# Mutating a nanobody against a RidA family protein

The target was a RidA family protein: MDQTLYLSGQVGLIPGTQKLIPGGIAEETRQTMDNIRQVLSAYSYELNDVVKCTVFLNDMKDFPAFNEAYKRYFQSGHLPARSTVGVSGLAMNAKVEVECFAAK

The starting binder was this nanobody (both chains are numbered sequentially, not by an antibody scheme): QVQLQESGGGLVQAGDSLRLSCTTSGSTGRFLFMGWFRQAPGEEREFGASITITGITYYADSVKGRFTISRDNAKNTVYLQMNSLKAEDTAVYYCAAIRLRGGNLYYTSFYWGQGTQVTVSS

Computed backbone of the complex, before any changes:
């Protein structure tokens, strides 16, 4: 049986709180990706095991800054498949939400 | 059953330091993070600091620069080093272990210790 881990979408919540990290799209992207890494680690997965992510942006004008922060989390040649879409709003007025799944 | 036991509280003078400890037993692994919260009389319990499974730390603005959270996995223990204590830091300090529920941070389950009193006199 394939070992596939499906992660719920993550936003830039500060661990232990229900508050988004301040500082705008670059900080929210970093926090979102760090939160994904923590969830992966809790199930003995790592970012290199991620095969697909779907990105939801509240404002597509944020894409360049989002992308610069996002791509730092993956090695060249290990970028997962990605779809990025603009939405009319996200929970907690987040600027970004990222939903990934991983496979070993 | 997860059990959390705090220690290290007490009465100190403003400017002093204290180190709180929280030892976990009953279950390990699968906690996204551990943290310290505090509750002053008549107030709601508030976030102080957290440390993630990979060692990243976060602090409330009111304690940043003065408090340091750390962990010793060999001892199943999380610490809160509290320096430059102020009267405003007087509270019951609670250790928390937070487990993912439902696949995201909205649906986390908190396990709480019994709390340890920290009193800072001027």
């Amino acid at each position: 049986m394939d070992q596939t881990l499906y992660l719920s979408g993550q936003v830039g919540l500060i661990p232990g709180t229900q508050k988004l990290i301040p500082g705008g799209i670059a900080e929210e992207t970093r926090q979102t990706m760090d939160n994904i890494r923590q969830v992966l680690s809790a199930y003995s997965y790592e970012l290199n095991d991620v095969v697909k992510c779907t990105v939801f942006l509240n404002d597509m004008k944020d894409f360049p800054a989002f992308n610069e922060a996002y791509k730092r989390y993956f090695q060249s040649g290990h970028l997962p498949a990605r779809s990025t879409v603009g939405v009319s709003g996200l929970a907690m007025n987040a600027k970004v939400e990222v939903e990934c799944f991983a496979a070993k | 059953q997860v059990q959390l036991q705090e220690s290290g509280g007490g009465l100190v003078q403003a400017g002093d330091s204290l180190r709180l400890s929280c030892t976990t037993s009953g279950s390990t692994g699968r906690f996204l993070f551990m943290g310290w919260f505090r509750q002053a009389p008549g107030e709601e319990r508030e976030f102080g600091a957290s440390i993630t499974i990979t060692g990243i730390t976060y602090y409330a603005d009111s304690v940043k620069g003065r408090f340091t959270i750390s962990r010793d996995n060999a001892k199943n223990t999380v610490y809160l080093q509290m320096n430059s204590l102020k009267a405003e830091d007087t509270a019951v300090y609670y250790c928390a272990a937070i487990r993912l529920r439902g696949g995201n941070l909205y649906y986390t389950s908190f396990y709480w210790g019994q709390g340890t009193q920290v009193t800072v006199s001027s």

All structures and binding outcomes were computed predictions, not laboratory measurements.

## Step 1: Gly103Leu + Phe110His

In the binder's CDR3 loop, the Gly103 backbone hydrogen-bonded to target Ser8 and Gln10, while Phe110 only grazed target Gly16. The variant was dropped, as it was predicted to bind worse than the starting design, which remained the baseline.

Leu103 kept those backbone partners and packed against target Leu7 and Tyr43, but binder Phe33 and Phe47 lost target Gly16, and binder Leu32 lost target Val39. New packing in one place may have cost fit elsewhere.

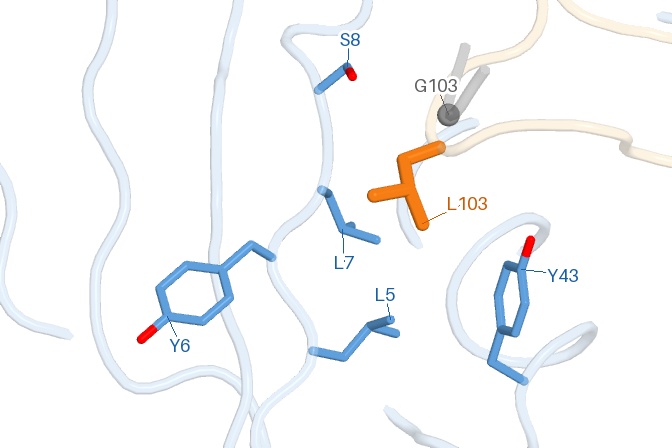
Gly103Leu near target Leu7, Ser8 and Tyr43, with the old side chain gray, the new one orange and target residues blue. Dashes in these pictures mark polar contacts in a single prediction; some don't hold up in repeat predictions, and the text doesn't count them.

## Step 2: Ser50Asp + Phe110Ser

Ser50, in the binder's CDR2, hydrogen-bonded to the backbone of target Pro15, and Phe110 lay at the edge of target Gly16. Predicted binding was far looser than the baseline's.

The variant had no reliable placement on the target. Aspartate normally cannot donate a hydrogen bond to a backbone carbonyl as serine can, a plausible cause, though Phe110Ser may have contributed.

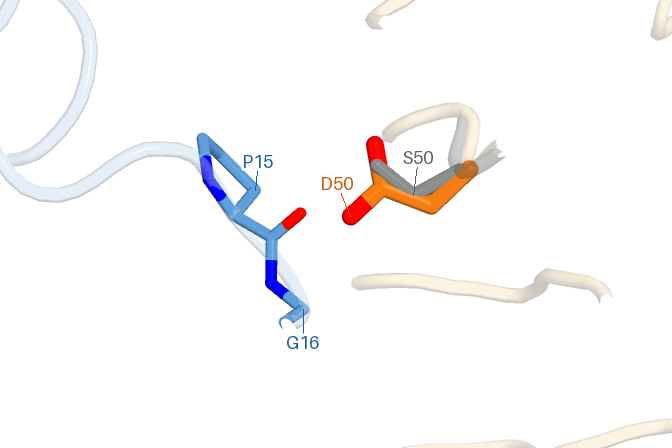
Ser50Asp laid onto the baseline's pose, beside target Pro15 and Gly16.

## Step 3: Ile53Asn + Gly102Lys

Binder Ile53, in CDR2, rested on Gln38, Ser41 and Ala42 of a target helix, and the backbone of Gly102, in CDR3, bonded to target Ser8. In this variant, the binder's modelled hold was far weaker.

No dependable complex emerged. Polar asparagine may have suited the helix face poorly, or lysine may have disturbed a turn that relied on glycine's flexibility.

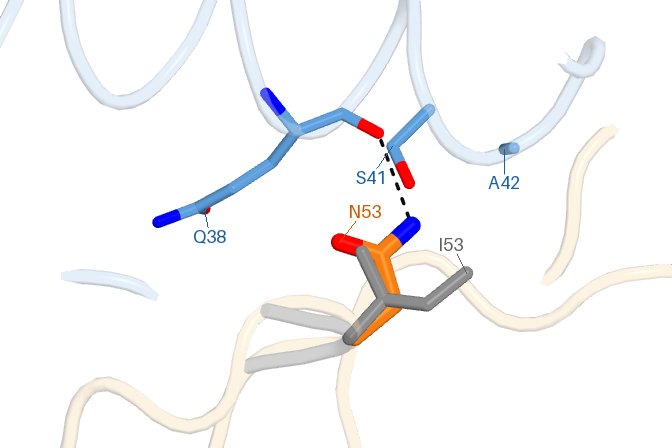
Ile53Asn with target Gln38, Ser41 and Ala42.

## Step 4: Ile53Ser + Asn104Gln

Binder Ile53 covered that same helical patch, while Asn104, in CDR3, lay against target Ser8. The variant was discarded, with much worse predicted binding.

Its position was too uncertain to read contacts from. Serine would remove most of the nonpolar surface at position 53, although the longer glutamine at 104 could also have mattered.

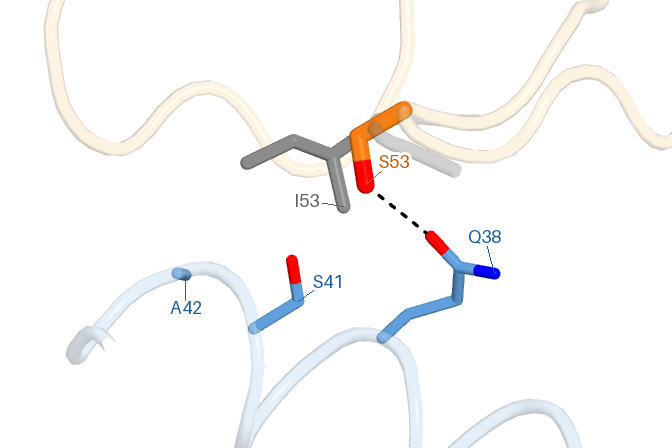
Ile53Ser beside target Gln38, Ser41 and Ala42.

## Step 5: Arg30Lys + Leu32Met + Thr52Ala

In the binder's CDR1, Arg30 touched target Tyr43, and Leu32 touched target Gln38 and Val39. Thr52, in CDR2, sat against target Pro15 and Gln38, hydrogen-bonding to the latter. Binding was computed to be far looser than the baseline's.

No clear binding mode remained. Alanine cannot supply threonine's hydroxyl, which made it a reasonable suspect, but the mutations were not tested apart.

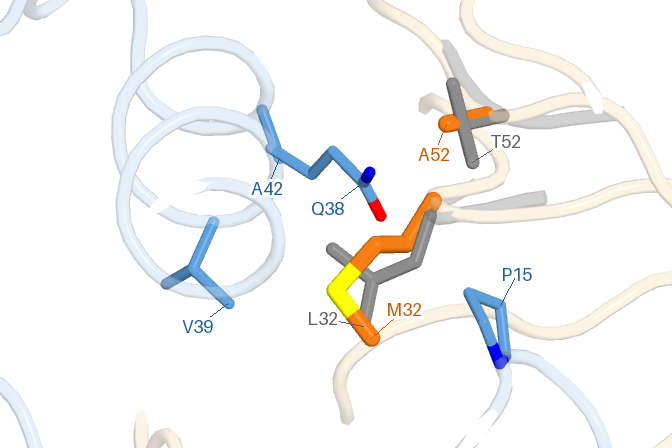
Leu32Met and Thr52Ala near target Pro15, Gln38 and Val39.

## Step 6: Arg30Asp + Thr52Ile + Tyr106Trp

Binder Arg30 leaned on target Tyr43, Thr52 bridged target Pro15 and Gln38, and Tyr106, in CDR3, met target Ala91 and Met92. The variant's predicted hold was much weaker.

It could not be placed with confidence. Position 52 had again lost its hydroxyl, though the charge reversal at 30 or the larger ring at 106 might equally have hurt.

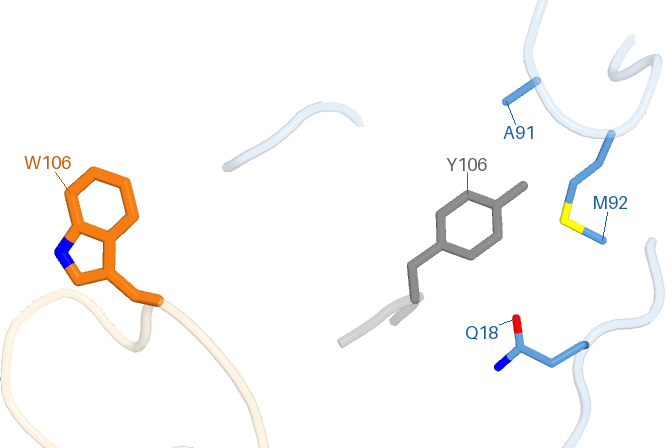
Tyr106Trp laid onto the baseline's pose, near target Gln18, Ala91 and Met92.

## Step 7: Gly103Lys + Tyr106Arg

Binder Gly103 reached target Ser8 and Gln10 through its backbone, and Tyr106 rested on target Ala91 and Met92. The variant was set aside because it was expected to bind worse.

Lys103 lay along target Leu5, Leu7 and Tyr43, and CDR3 gained hydrogen bonds, but Arg106 only brushed target Leu13 and Gln18. Lost packing there, and at target Gly16, Val39 and Ala42, may have outweighed the gains.

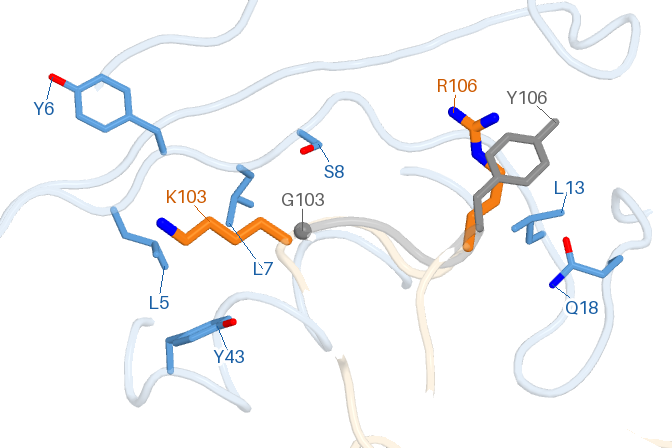
Gly103Lys and Tyr106Arg with target Leu5, Leu7, Leu13, Gln18 and Tyr43.

## Step 8: Phe33Leu + Tyr58Asn + Gly103Thr

Binder Phe33, in CDR1, covered target Pro15 and Gly16. Tyr58, in CDR2, lay against target Ile14, Pro15 and Gln31 and hydrogen-bonded to that glutamine, while Gly103 bonded to target Ser8 and Gln10. Modelled binding was far looser than the baseline's.

The complex was left unresolved. Removing both aromatic rings from around target Pro15 may have deprived that loop of support.

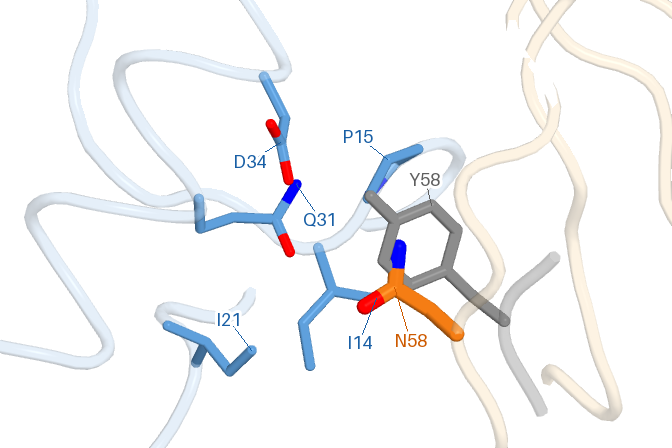
Tyr58Asn near target Ile14, Pro15 and Gln31.

## Step 9: Phe33Leu + Ile53Leu + Leu105Thr

Binder Phe33 contacted target Pro15 and Gly16, and Ile53 contacted target Gln38, Ser41 and Ala42. Leu105, in CDR3, touched target Leu13 and Asn35. The binder's predicted hold weakened.

The nanobody shifted. Leu33 kept only target Pro15, Leu53 touched target Ser41 and made a backbone hydrogen bond to Gln38, and Thr105 scarcely reached target Gln10. Thinner packing at all the mutated sites probably contributed.

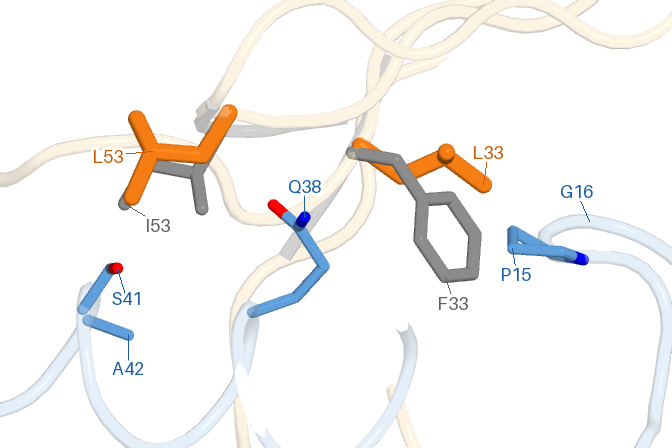
Ile53Leu and Phe33Leu with target Pro15, Gly16, Gln38 and Ser41.

## Step 10: Arg30Leu + Tyr58Val + Leu105Ile

Binder Arg30 met target Tyr43, Tyr58 spanned target Ile14, Pro15 and Gln31, and Leu105 met target Leu13 and Asn35. The variant was dropped for far worse computed binding.

No trustworthy arrangement was found. Valine offers neither tyrosine's reach nor its hydroxyl, so, as in step 8, losing Tyr58 was a likely but unisolated cause.

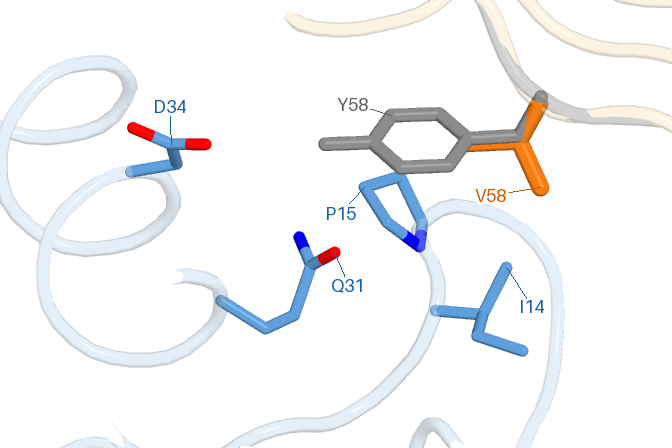
Tyr58Val laid onto the baseline's pose, beside target Ile14, Pro15 and Gln31.

## Step 11: Leu32Ile + Thr54Ile

Binder Leu32 rested on target Gln38 and Val39. Thr54, in CDR2, touched target Gln38 and hydrogen-bonded to it through both side chain and backbone. Predicted binding was far tighter, and this variant became the baseline.

Ile32 kept the same partners. Ile54 gave up the hydrogen bonds and packed against target Arg37 and Gln38. In CDR3, the Gly102 backbone now bonded to target Tyr43, and Gly103 paired backbone to backbone with target Ser8.

Arginine and glutamine have nonpolar stems that isoleucine can cover, and exposed hydrogen bonds often add little because water competes for them. That could explain the gain, although neither mutation could be credited alone.

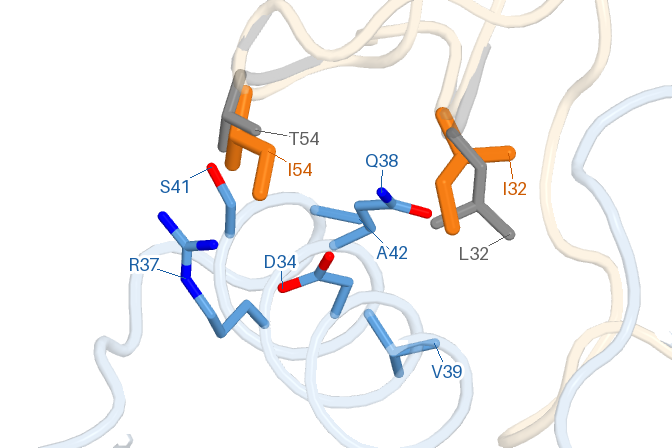
Thr54Ile and Leu32Ile with target Arg37, Gln38 and Val39.

## Step 12: Leu100Pro + Gly102Gln

In the new baseline's CDR3, Leu100 lay against target Val39 and Tyr43, and the Gly102 backbone bonded to that tyrosine. The variant's modelled hold was far weaker.

Pro100 kept only target Tyr43, and the Gln102 backbone bonded to target Ser8 instead. Binder Ser50 also lost its bond to target Pro15. Adding proline while removing glycine may have restricted the loop enough to unsettle distant contacts.

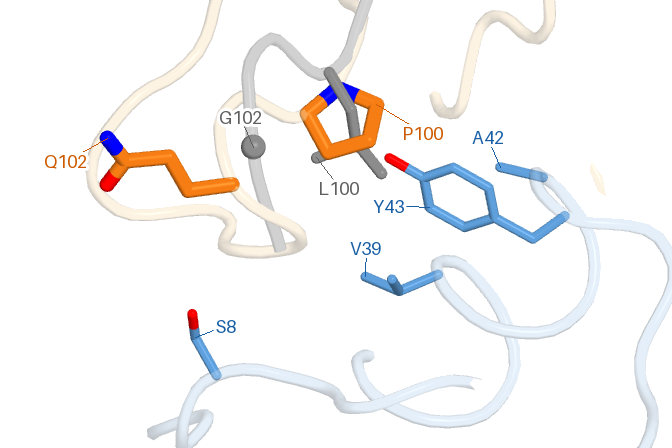
Leu100Pro and Gly102Gln near target Ser8, Val39 and Tyr43.

## Step 13: Gly103Thr + Asn104Ser

The backbone of binder Gly103 bonded to target Ser8 and Gln10, and Asn104 pressed against the same serine. This variant was rejected, being predicted to bind worse.

Thr103 hydrogen-bonded to target Tyr6 and Ser8 and packed against Leu7 and Tyr43, while Ser104 only skimmed target Ser8 and Gln10. Position 104 lost packing, but the contacts did not clearly explain the decline.

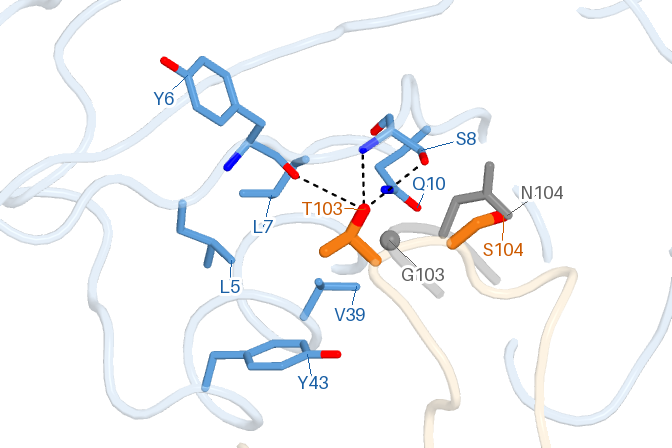
Gly103Thr and Asn104Ser with target Tyr6, Leu7, Ser8, Gln10 and Tyr43.

## Step 14: Gly103Thr + Leu105Val

Binder Gly103 held its backbone bonds to target Ser8 and Gln10, and Leu105 sat on target Asn35. Binding was expected to be looser than the baseline's.

Thr103 again engaged the target strand, and Val105 touched target Leu13 and Asn35, with a backbone bond to Gln10. However, binder Ile32 lost target Gln38 and Val39, and framework Phe47 lost target Gly16. CDR3 may have settled in at their expense.

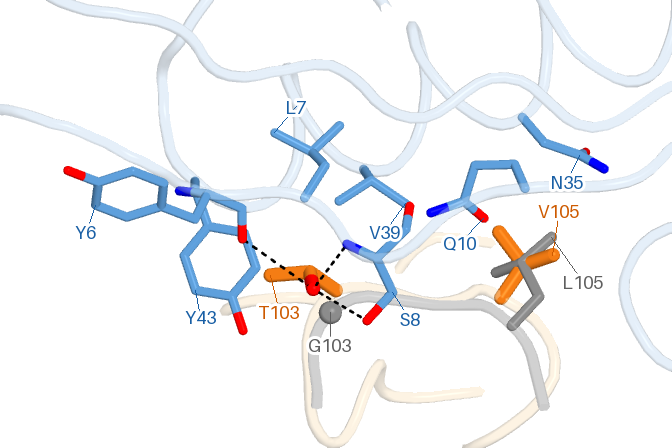
Gly103Thr and Leu105Val near target Leu7, Ser8, Gln10 and Asn35.

## Step 15: Gly103Thr + Asn104Ser + Leu105Val

Together, binder Gly103, Asn104 and Leu105 contacted target Ser8, Gln10 and Asn35. With all three replaced, the computed hold was weaker.

Thr103 bonded along the target strand, Ser104 made only glancing contacts, and Val105 behaved as in step 14. Binder Ile32 and Phe47 lost the same packing as before, suggesting a similar trade between CDR3 and the rest of the interface.

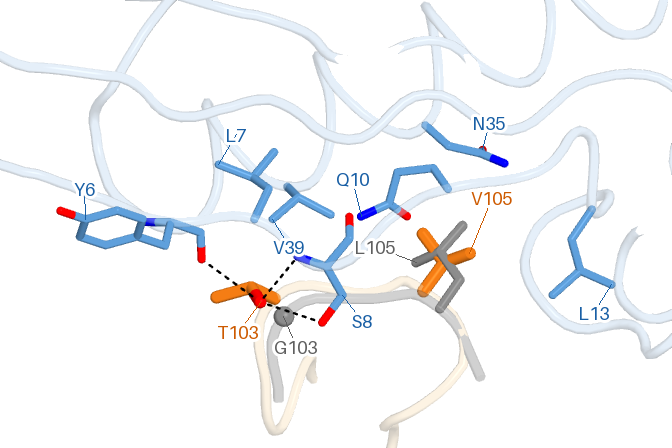
Gly103Thr and Leu105Val with target Tyr6, Ser8, Leu13 and Asn35.

## Step 16: Gly55Asp + Gly103Thr + Phe110Tyr

Binder Gly55, in CDR2, had no lasting target contact, Gly103 bonded to target Ser8 and Gln10, and Phe110 grazed target Gly16. The variant was a keeper, predicted to bind better, and became the baseline.

Thr103 hydrogen-bonded to the backbone of target Tyr6 and Ser8 and to the Ser8 side chain, kept the Gln10 bond, and packed against target Leu7, Val39 and Tyr43. Asp55 made no steady contact, and Tyr110 stayed peripheral.

Threonine's hydroxyl and methyl seemed suited to a strand bordered by nonpolar side chains, and this time no packing was lost elsewhere. Yet similar threonine contacts had accompanied declines in steps 13 to 15, so the companion mutations evidently mattered.

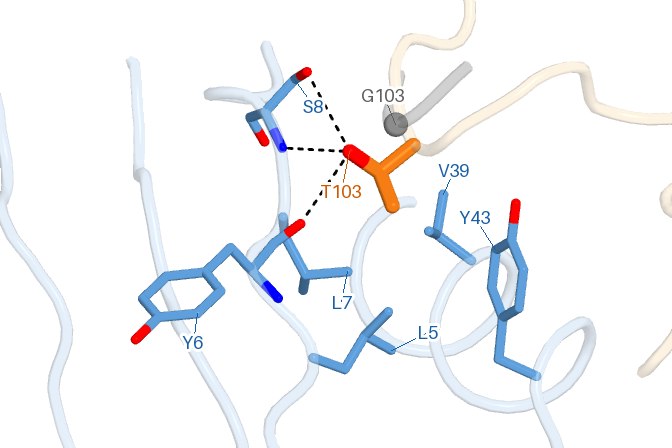
Gly103Thr among target Tyr6, Leu7, Ser8, Val39 and Tyr43.

## Step 17: Tyr58Asp + Tyr106Lys

Binder Tyr58 engaged target Ile14, Pro15 and Gln31, while Tyr106 now rested on target Leu13 and Met92. Predicted binding was far looser than the baseline's.

Asp58 had no stable partner, Lys106 hardly reached target Leu13 and Gln18, and the binder moved, losing packing through Ile32 and Phe47. Charged side chains were probably poor substitutes for the rings, particularly short aspartate at 58.

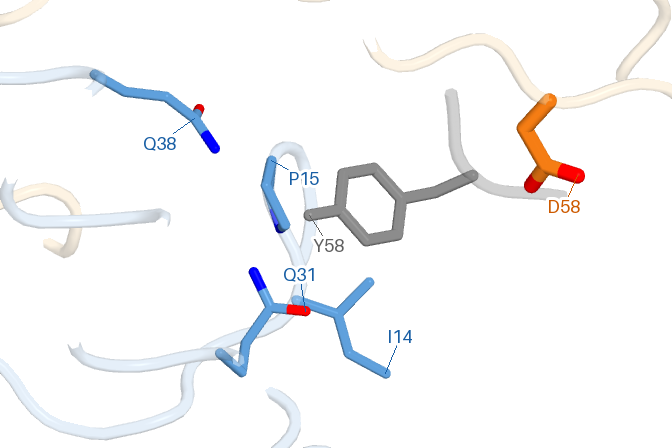
Tyr58Asp near target Ile14, Pro15 and Gln31.

## Step 18: Thr52Glu + Ile53Gln + Asn104Asp

Binder Thr52 bridged target Pro15 and Gln38, Ile53 covered target Gln38, Ser41 and Ala42, and Asn104 touched target Ser8. In this variant, the modelled hold was much weaker.

No convincing complex formed. Glutamate may have crowded the threonine site, and glutamine may have spoiled the nonpolar packing next to it, while the share of Asn104Asp remained unknown.

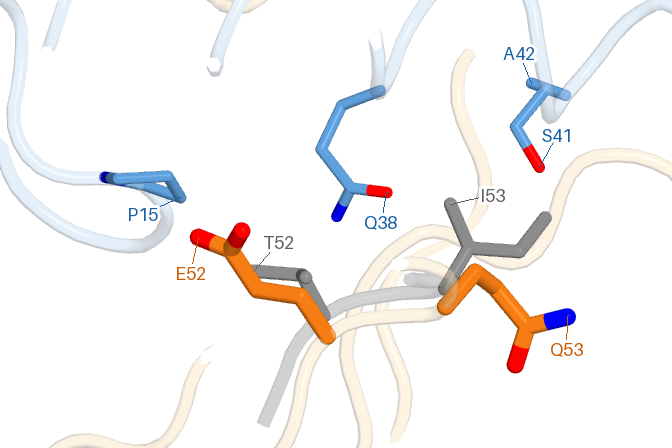
Thr52Glu and Ile53Gln with target Pro15, Gln38, Ser41 and Ala42.

## Step 19: Asn104Ser + Tyr106Arg

Binder Asn104 lay against target Ser8, and Tyr106 against target Leu13 and Met92. The variant was kept as the baseline, with better predicted binding.

Ser104 lightly touched target Ser8, Gly9 and Gln10, and Arg106 brushed target Gly9, Leu13, Ala91, Met92 and Glu97. Binder Leu105 gained a backbone bond to target Gln10, while Ile32 lost target Val39.

Attraction between arginine and target Glu97 may have helped, but such faint contacts explained little. Each mutation had earlier appeared in a poorer variant, which suggested that its value depended on context.

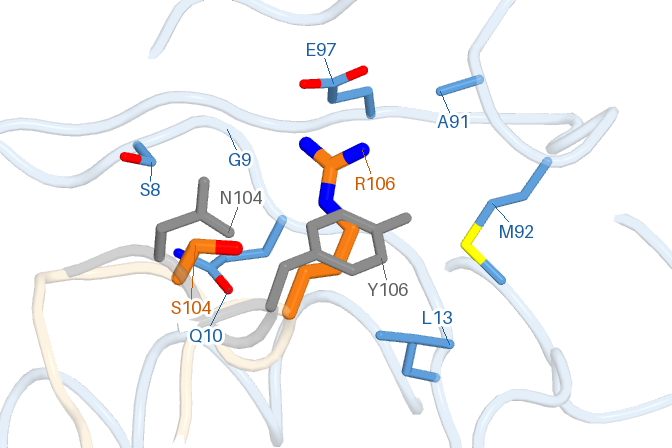
Tyr106Arg and Asn104Ser near target Ser8, Gln10, Leu13, Met92 and Glu97.

## The resulting design

The best design came from step 19 and carried Leu32Ile + Thr54Ile + Gly55Asp + Gly103Thr + Asn104Ser + Tyr106Arg + Phe110Tyr. It was predicted to bind far better than the start, with a confidently modelled interface.

Its sequence was: QVQLQESGGGLVQAGDSLRLSCTTSGSTGRFIFMGWFRQAPGEEREFGASITIIDITYYADSVKGRFTISRDNAKNTVYLQMNSLKAEDTAVYYCAAIRLRGTSLRYTSYYWGQGTQVTVSS

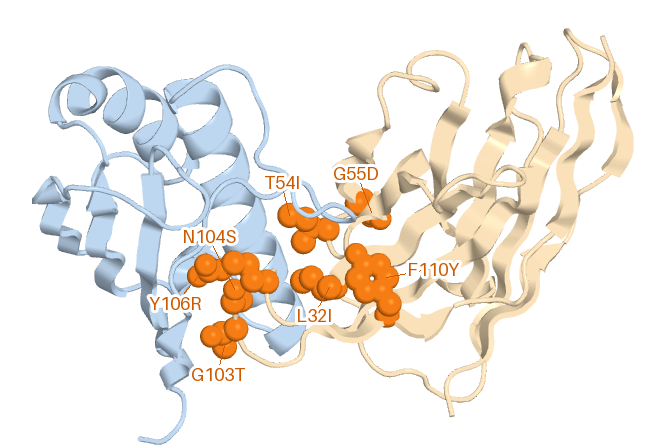
The final complex, with the target pale blue, the binder pale orange and side chains that differ from the start as orange spheres.

## What this target wants from a binder

Around the target's Ile14 to Thr17 loop, the predictions favored aromatic binder residues (Phe33, Phe37, Phe47 and Tyr58) and small hydroxyl side chains at 50 and 52. Along the target helix from Asp34 to Tyr43, they favored branched nonpolar ones: binder Ile32, Ile53, Ile54, Ile56, Leu100 and Leu105. Near target Leu7 to Gln10, they favored a CDR3 that offered backbone hydrogen bonds, with glycine at 102 and, in suitable company, threonine at 103. Binder Ser104 and Arg106 were favored as a pair in that setting.

The predictions argued against removing the ring at binder position 58, replacing Ser50 or Thr52, making 53 polar, putting proline at 100, or shortening Leu105, although each was tested only alongside other mutations. They generally disfavored extra CDR3 contacts that came with lost packing on both the target's helix and its loop.